# An antibody Fv interface with a MoaD/ThiS family protein

The target is a MoaD/ThiS family protein from Myxococcia. Its site combines hydrophobic strand and loop surfaces, charged helical residues and a proline-containing C-terminal tail.

Target sequence: MKIKVRLFGAFRNYGNGSLLEVELDPGATVAALREALRVHVKEPRLLSDSAFADETAVLIDAQVLRDGTTVAVLPPVCGG

Starting Fv: VH: EVQLVQSGAEVKKPGESLNISCKASGYSFTSSWIAWVRQLPGKGLEWMGIIYPGDSATRYSPSFQGQVTISADKSISTAYLQWRSLKASDSAVYYCARFEMRLLEIDLWGRGTLVTVSS VL: QSVLTQPPSVSGAPGQRVTISCAGSSSNPGAIILFYWYQQLPGTAPKLLIYGNIQRDSGVPDRFSGSKSGTSASLAITGLQAEDEADYYCQSVEYYDDLDMVFGTGTKVTVL

Computed backbone of the complex, before any changes:
């Protein structure tokens, strides 16, 4: 299952540009996406306090993701 | 029990200083943001600023930048809103609130502190 | 968004539907804009109703629903009850390079 992740704030400093593709197991949740993004950041707290949103809503960690979904990751505002 | 306990009502004169407090209990004070929200008499809500008590990072609404000071003392799990010199136009109810960054929401409100500034 | 405009008041009879608009201005291209709704009963602190455009907070009746269209939002209350008489505030959270939060002007709901 492929998820497109729009990068905002400090996350743009760790990735190539503003968009990242992440492969997850079918039926994975936002919590799994949060964990998968850890390899793309140096500070674990940045991710743990980040919000996730799609075009329609803010997403809770238990939210099941669908293949091909685009999700924004919104880090806490810390000197960005 | 998870709560924010605000200091009591204040009656002040213009030009006086004031420090009102917001004590958190039942959760990790240093791991959540605290917002301050003003409500003028008969008016709507206005966010004033937010603080992350873990490192004291603060962000003010442009309307309140330089007008108040937001701070925290993590040794006593308390956030503060401070004025150097009160004006009559500062008469309002002031709420502290926990801002949950994961959902970008205010999920816990204090009961408010009524501040009355009059001659 | 610098101002979110709400109607000053709306009213309805018990059982009716009322809708509260929340009109925002244009935002930065590519920004994430999320809307939240709060209920403030007389003499009390605000209480969260709707988070992240459409989600009801725990314990909020399903007769409250939120929606978003571009830079604007709407709260609908169906099956209006006397206990719904309160002030209602929308709030936007705009995320571009920074987090920007603005409360709406507020709407008094009167139950006739």

All structures and binding effects described here, however plausible, are computed rather than measured. Numbering is sequential along each chain. Binder residues are marked heavy or light, and all others belong to the target.

## Heavy CDR3 and the neighbouring light-chain loops

The heavy L103N + light Y51H + light G52N design is predicted to bind more weakly than the starting Fv. Heavy Leu103 and light Tyr51 originally cover target Val58 and Ile60, and their more polar replacements give up nearly all of this packing. Light Asn52 adds contact with Ala57 and Val58, apparently too little to compensate.

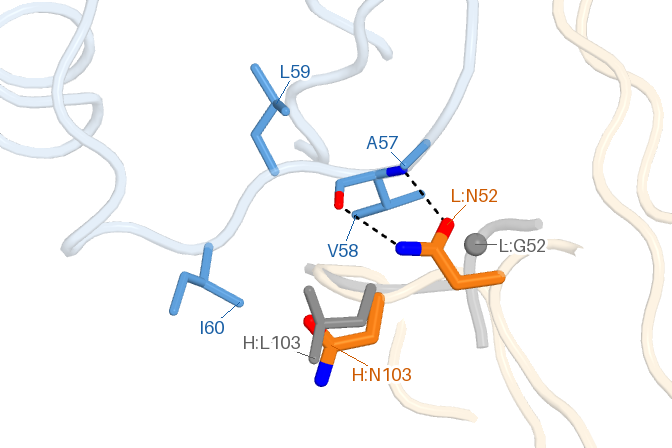
Light G52N and heavy L103N near target Val58 and Ile60, with old side chains gray, new ones orange and target residues blue. The close-ups each come from a single predicted structure, whose polar contacts are dashed; some don't hold up in repeat predictions, and the text doesn't count them.

For heavy R102W + light L34F + light L99I, modelled binding is far weaker than at the start. Heavy Arg102 forms a salt bridge with Asp61 and a hydrogen bond to the Ser48 backbone, whereas tryptophan only rests against Asp49. Light Phe34 reaches Leu74 as light Ile32 loses it, suggesting crowding, and light Ile99 preserves contact with Val77.

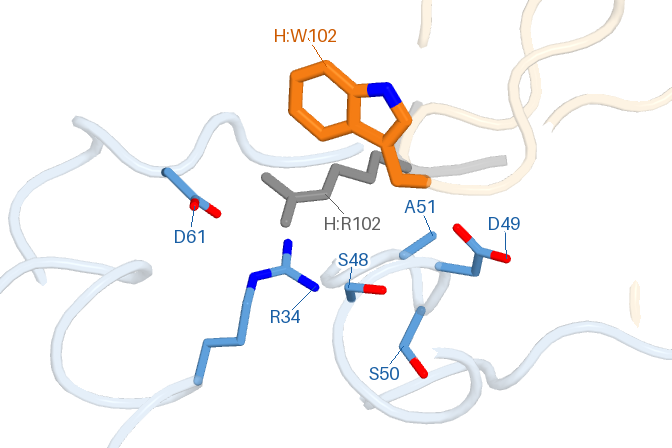
Heavy R102W near target Ser48, Asp49 and Asp61.

If heavy R102W + heavy L104W + light G52L is introduced, binding is expected to weaken greatly. The original residues engage Asp61, Ala51 and the Val58 backbone, respectively. The bulkier replacements may not fit, but the complex cannot be modelled reliably enough to show why.

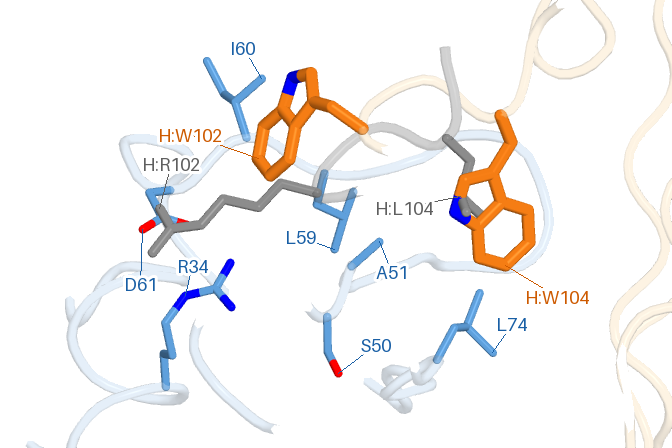
Heavy R102W and heavy L104W with target Ala51, Asp61 and Leu74.

The light Y51F + light G52D design probably binds less strongly than the starting Fv in the model. Light Asp52 still bonds to the Val58 backbone, but light Phe51 and heavy Leu103 both lose contact with Val58 and Ile60. Uncovering this hydrophobic patch is a likely cost.

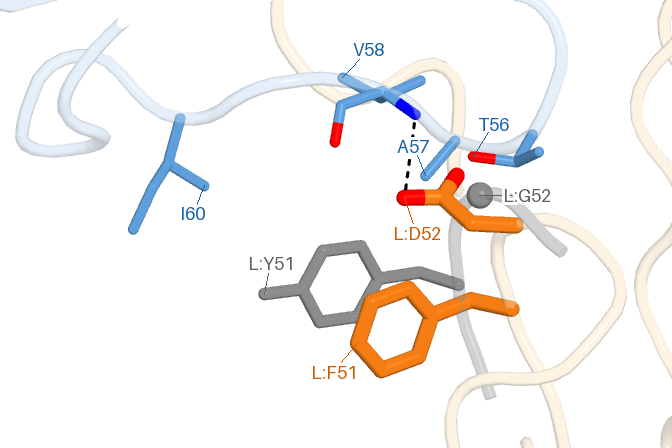
Light G52D and light Y51F near target Ala57, Val58 and Ile60.

Carrying heavy R102E + light D97Y, the binder forms a far weaker predicted interaction. Heavy Glu102 gives up the Asp61 salt bridge and brings a negative charge close to Asp49. Light Tyr97 only grazes Arg12, with which the aspartate pairs, so charge complementarity suffers in both chains.

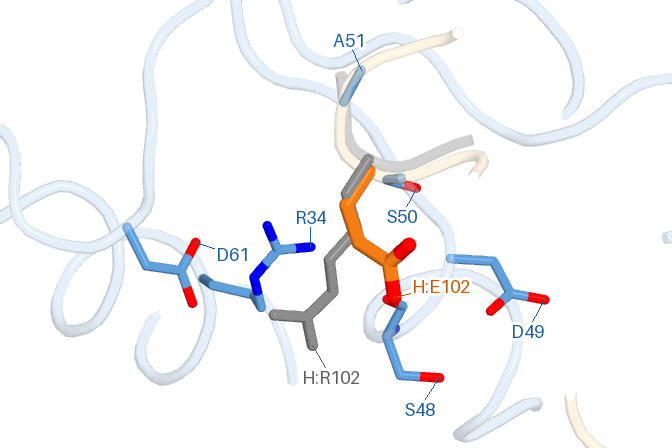
Heavy R102E near target Arg34, Asp49 and Asp61.

The heavy R102S + light Y36L + light Y95W design is expected to lose much of the starting affinity. Heavy Ser102 lacks the reach and charge to pair with Asp61. Light Trp95 retains the tyrosine's packing but not its hydrogen bond to the Pro75 backbone, and light residue 36 makes no lasting contact in either form. Heavy Leu103 and light Gly52 also disengage from Val58. The starting Fv remains the best design so far.

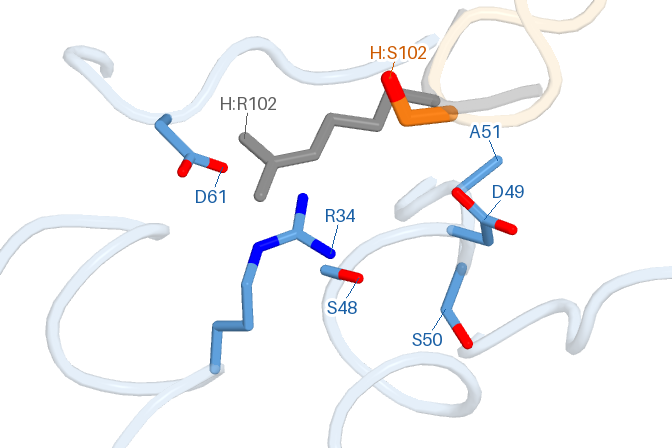
Heavy R102S near target Ser48, Asp49 and Asp61.

## The target's tail and the Val58 loop

With heavy M101W + heavy I106M, predicted binding is tighter, and both mutations are carried forward. Heavy Met101 touches Asp49 and Pro76, whereas tryptophan lies against Ser50, Pro75, Pro76 and Val77 and hydrogen-bonds to the Leu74 backbone. An indole suits this surface, offering a broad face to the prolines and an NH donor to the backbone. Heavy residue 106 stays off the target, so tryptophan is the likelier contributor, although it is not tested alone.

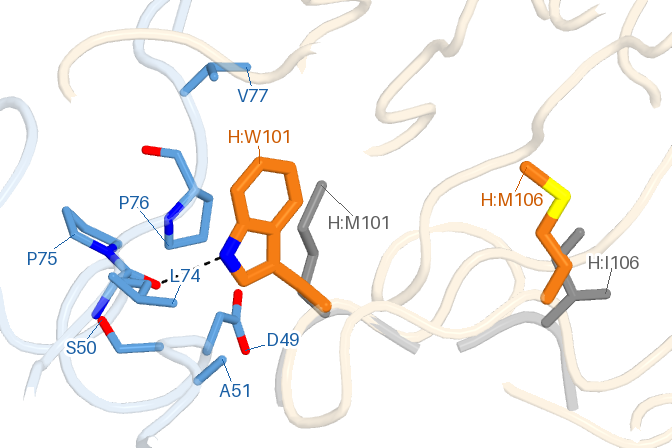
Heavy M101W and heavy I106M with target Leu74, Pro75, Pro76 and Val77.

For heavy R59I + heavy W101N, computed binding is far weaker than that of the best design so far. The small, polar heavy Asn101 only skims the surface that the indole covers. Heavy Ile59 still meets Val77 but loses the arginine's hydrogen bond to the Cys78 backbone, so both mutations appear to loosen the hold on the tail.

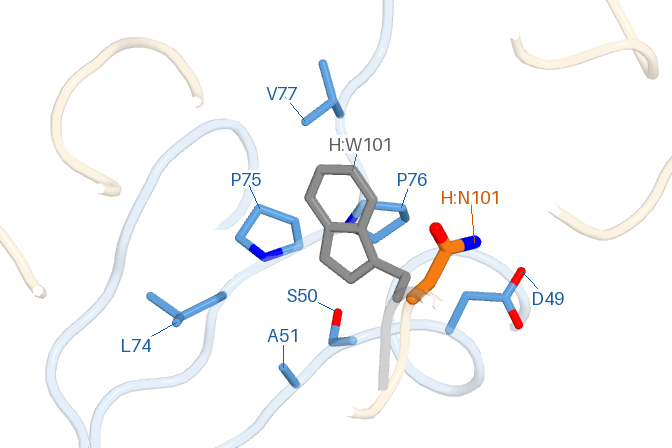
Heavy W101N near target Ser50, Pro75 and Pro76.

Introducing heavy W101F + light G52V is predicted to weaken binding greatly. Heavy Phe101 keeps the proline packing but has no side-chain donor for Leu74. Light Val52 contacts Ala57 and Val58, yet the hydrogen bonds from light residues 52 and 55 to the Val58 backbone disappear. Either mutation could account for the decline.

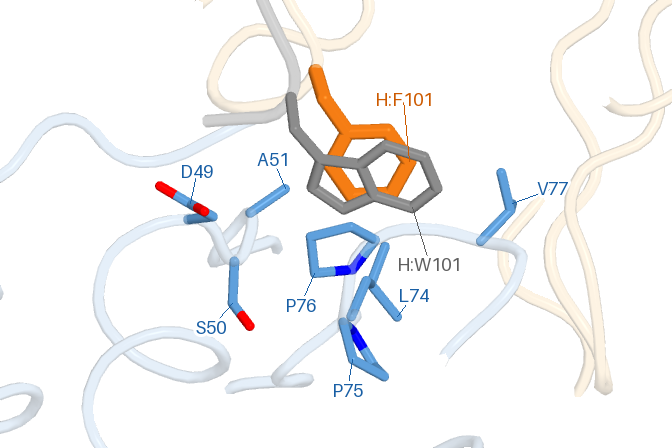
Heavy W101F near target Leu74, Pro75 and Pro76.

## The Phe8 surface and the interface rim

The light I32V + light Q55H + light L99I design probably binds more strongly, as modelled, and becomes the best design so far. Light Val32 retains Phe8 and Leu74 while releasing Ala72. Light His55 keeps the glutamine's bond to the Val58 backbone and adds packing against Val58 and Ile60, while light Ile99 firms up a marginal contact with Val77. These modest packing gains may act together.

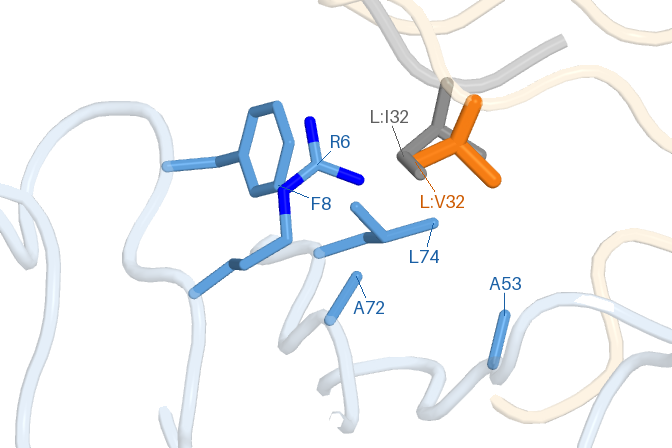
Light I32V near target Phe8, Ala72 and Leu74.

Carrying heavy A57V + light Y96D, the binder forms a stronger predicted interaction, and both mutations are kept. Heavy Val57 reaches Val77 and Cys78, where alanine makes no stable contact. Light Asp96 replaces a glancing tyrosine contact with a salt bridge to Arg12, and light Asp97 gains a hydrogen bond to the Gly9 backbone. Both hydrophobic coverage and charge pairing plausibly contribute.

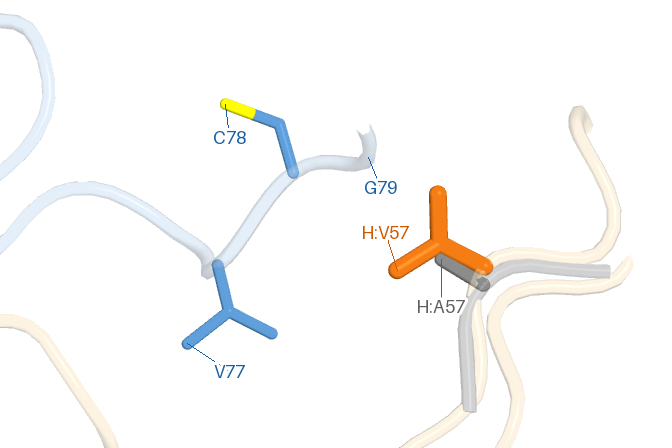
Heavy A57V near target Val77, Cys78 and Gly79.

The heavy Y52S + light H55Y design is expected to lose affinity relative to the best design so far. Heavy Tyr52 lies against Arg45 and hydrogen-bonds to it, and serine does neither. Light Tyr55 keeps the Val58 bond and adds packing and a bond to Gln63, which seemingly do not offset that loss.

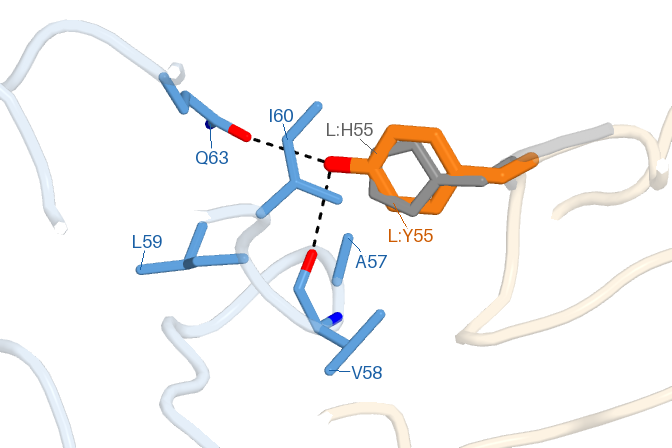
Light H55Y near target Ala57, Val58 and Gln63.

## Heavy CDR1 and the central loops

With heavy W33F + light G52L, predicted binding is far weaker. Heavy Trp33 normally supports Pro76 and Val77, while light Gly52 pairs backbone to backbone with Val58. No dependable structure emerges to explain the result, although the earlier design containing light G52L behaves similarly.

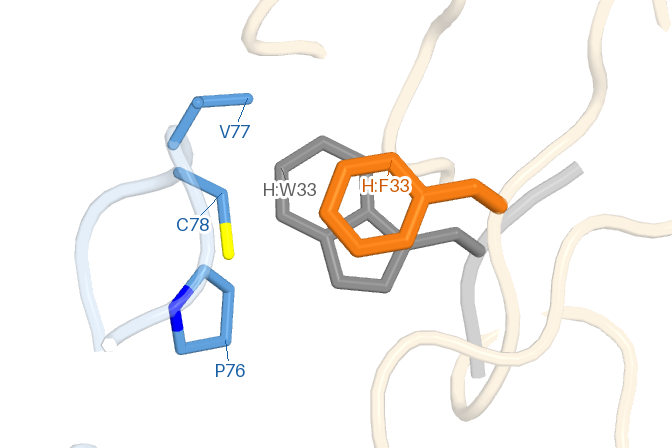
Heavy W33F with target Pro76, Val77 and Cys78.

For heavy L104S + light I99F, modelled binding is weaker than that of the best design so far. Heavy Ser104 surrenders most of the leucine's nonpolar contact with Ala51. Light Phe99 engages Val77 more fully than isoleucine does, but heavy Arg59 loses Val77 and light Tyr95 loses Phe8. New hydrogen bonds from heavy CDR3 to the target backbone appear insufficient to replace the lost packing.

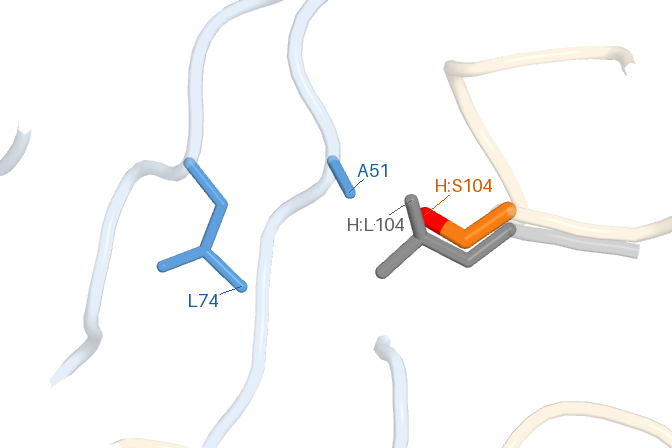
Heavy L104S near target Ala51 and Leu74.

If heavy R102P + light Y95F is introduced, binding is expected to weaken sharply. Heavy Pro102 touches Asp49 but cannot reproduce the arginine's bonds to Ser48 and Asp61. Light Phe95 still sits on Phe8 and Leu74 but, lacking the hydroxyl, loses the bond to Pro75. Packing alone seems a poor substitute for these polar contacts.

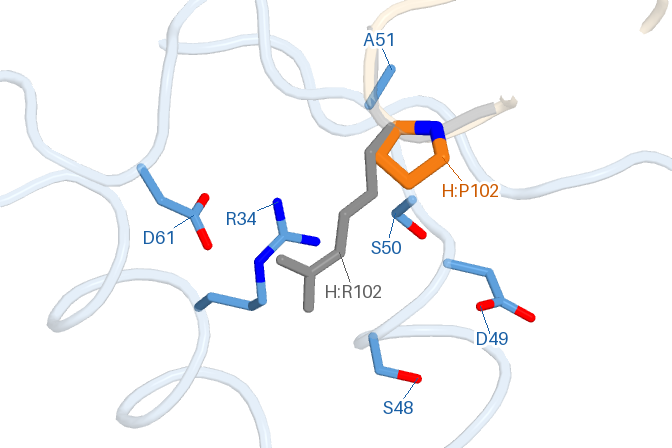
Heavy R102P near target Ser48, Asp49 and Asp61.

The heavy S32Y + heavy I34M design is predicted to bind about as strongly as the best design so far and is not carried forward. Neither position contacts the target consistently, before or after mutation. The hydrogen bond from heavy Tyr52 to Arg45 is lost, suggesting that this bond alone matters little.

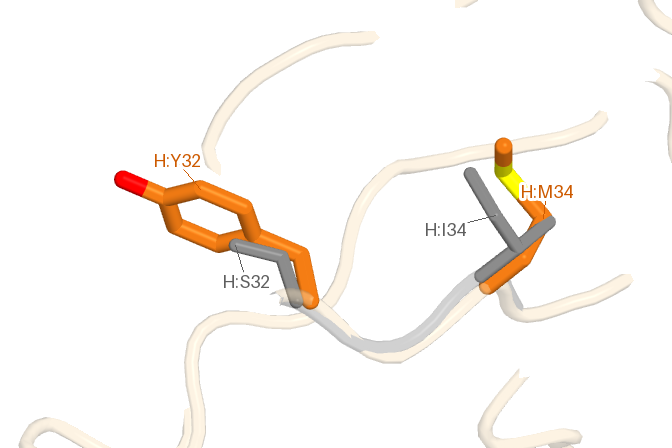
Heavy S32Y and heavy I34M, with no target residue close enough to be drawn.

## The interface as a whole

The best design overall carries heavy A57V + M101W + I106M and light I32V + Q55H + Y96D + L99I. Its predicted binding is far stronger than that of the starting Fv, and its interface is modelled with confidence.

Final Fv: VH: EVQLVQSGAEVKKPGESLNISCKASGYSFTSSWIAWVRQLPGKGLEWMGIIYPGDSVTRYSPSFQGQVTISADKSISTAYLQWRSLKASDSAVYYCARFEWRLLEMDLWGRGTLVTVSS VL: QSVLTQPPSVSGAPGQRVTISCAGSSSNPGAVILFYWYQQLPGTAPKLLIYGNIHRDSGVPDRFSGSKSGTSASLAITGLQAEDEADYYCQSVEYDDDIDMVFGTGTKVTVL

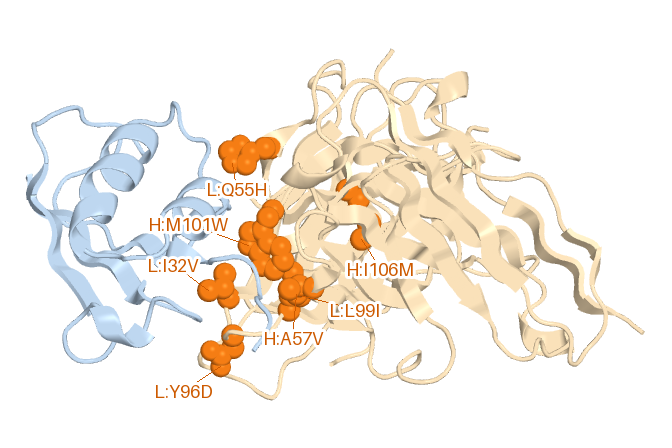
The final complex, with the target pale blue, the binder pale orange and side chains that differ from the start as orange spheres.

Because mutations occur in combination, preferences at single positions are inferences. Along the target's tail, the predictions favor tryptophan at heavy 101 and tyrosine at light 95, aromatics that both pack and hydrogen-bond to the backbone, supported by heavy Trp33 and heavy Val57. They favor complementary charges, with arginine at heavy 102 facing Asp61 and aspartates at light 96 and 97 facing Arg12.

The nonpolar surfaces are best covered by heavy Leu103 and light Tyr51 at Val58, heavy Leu104 at Ala51, and light Val32 at Phe8 and Leu74. Light Gly52 and light His55 suit the Val58 backbone, and heavy Tyr52 provides a ring against Arg45.

The predictions argue against replacing heavy Arg102 or light Gly52, since every design that does so fares worse. They also disfavor small polar residues in place of the heavy CDR3 hydrophobics, and aromatic exchanges that keep the packing but sacrifice a hydrogen bond to the target backbone.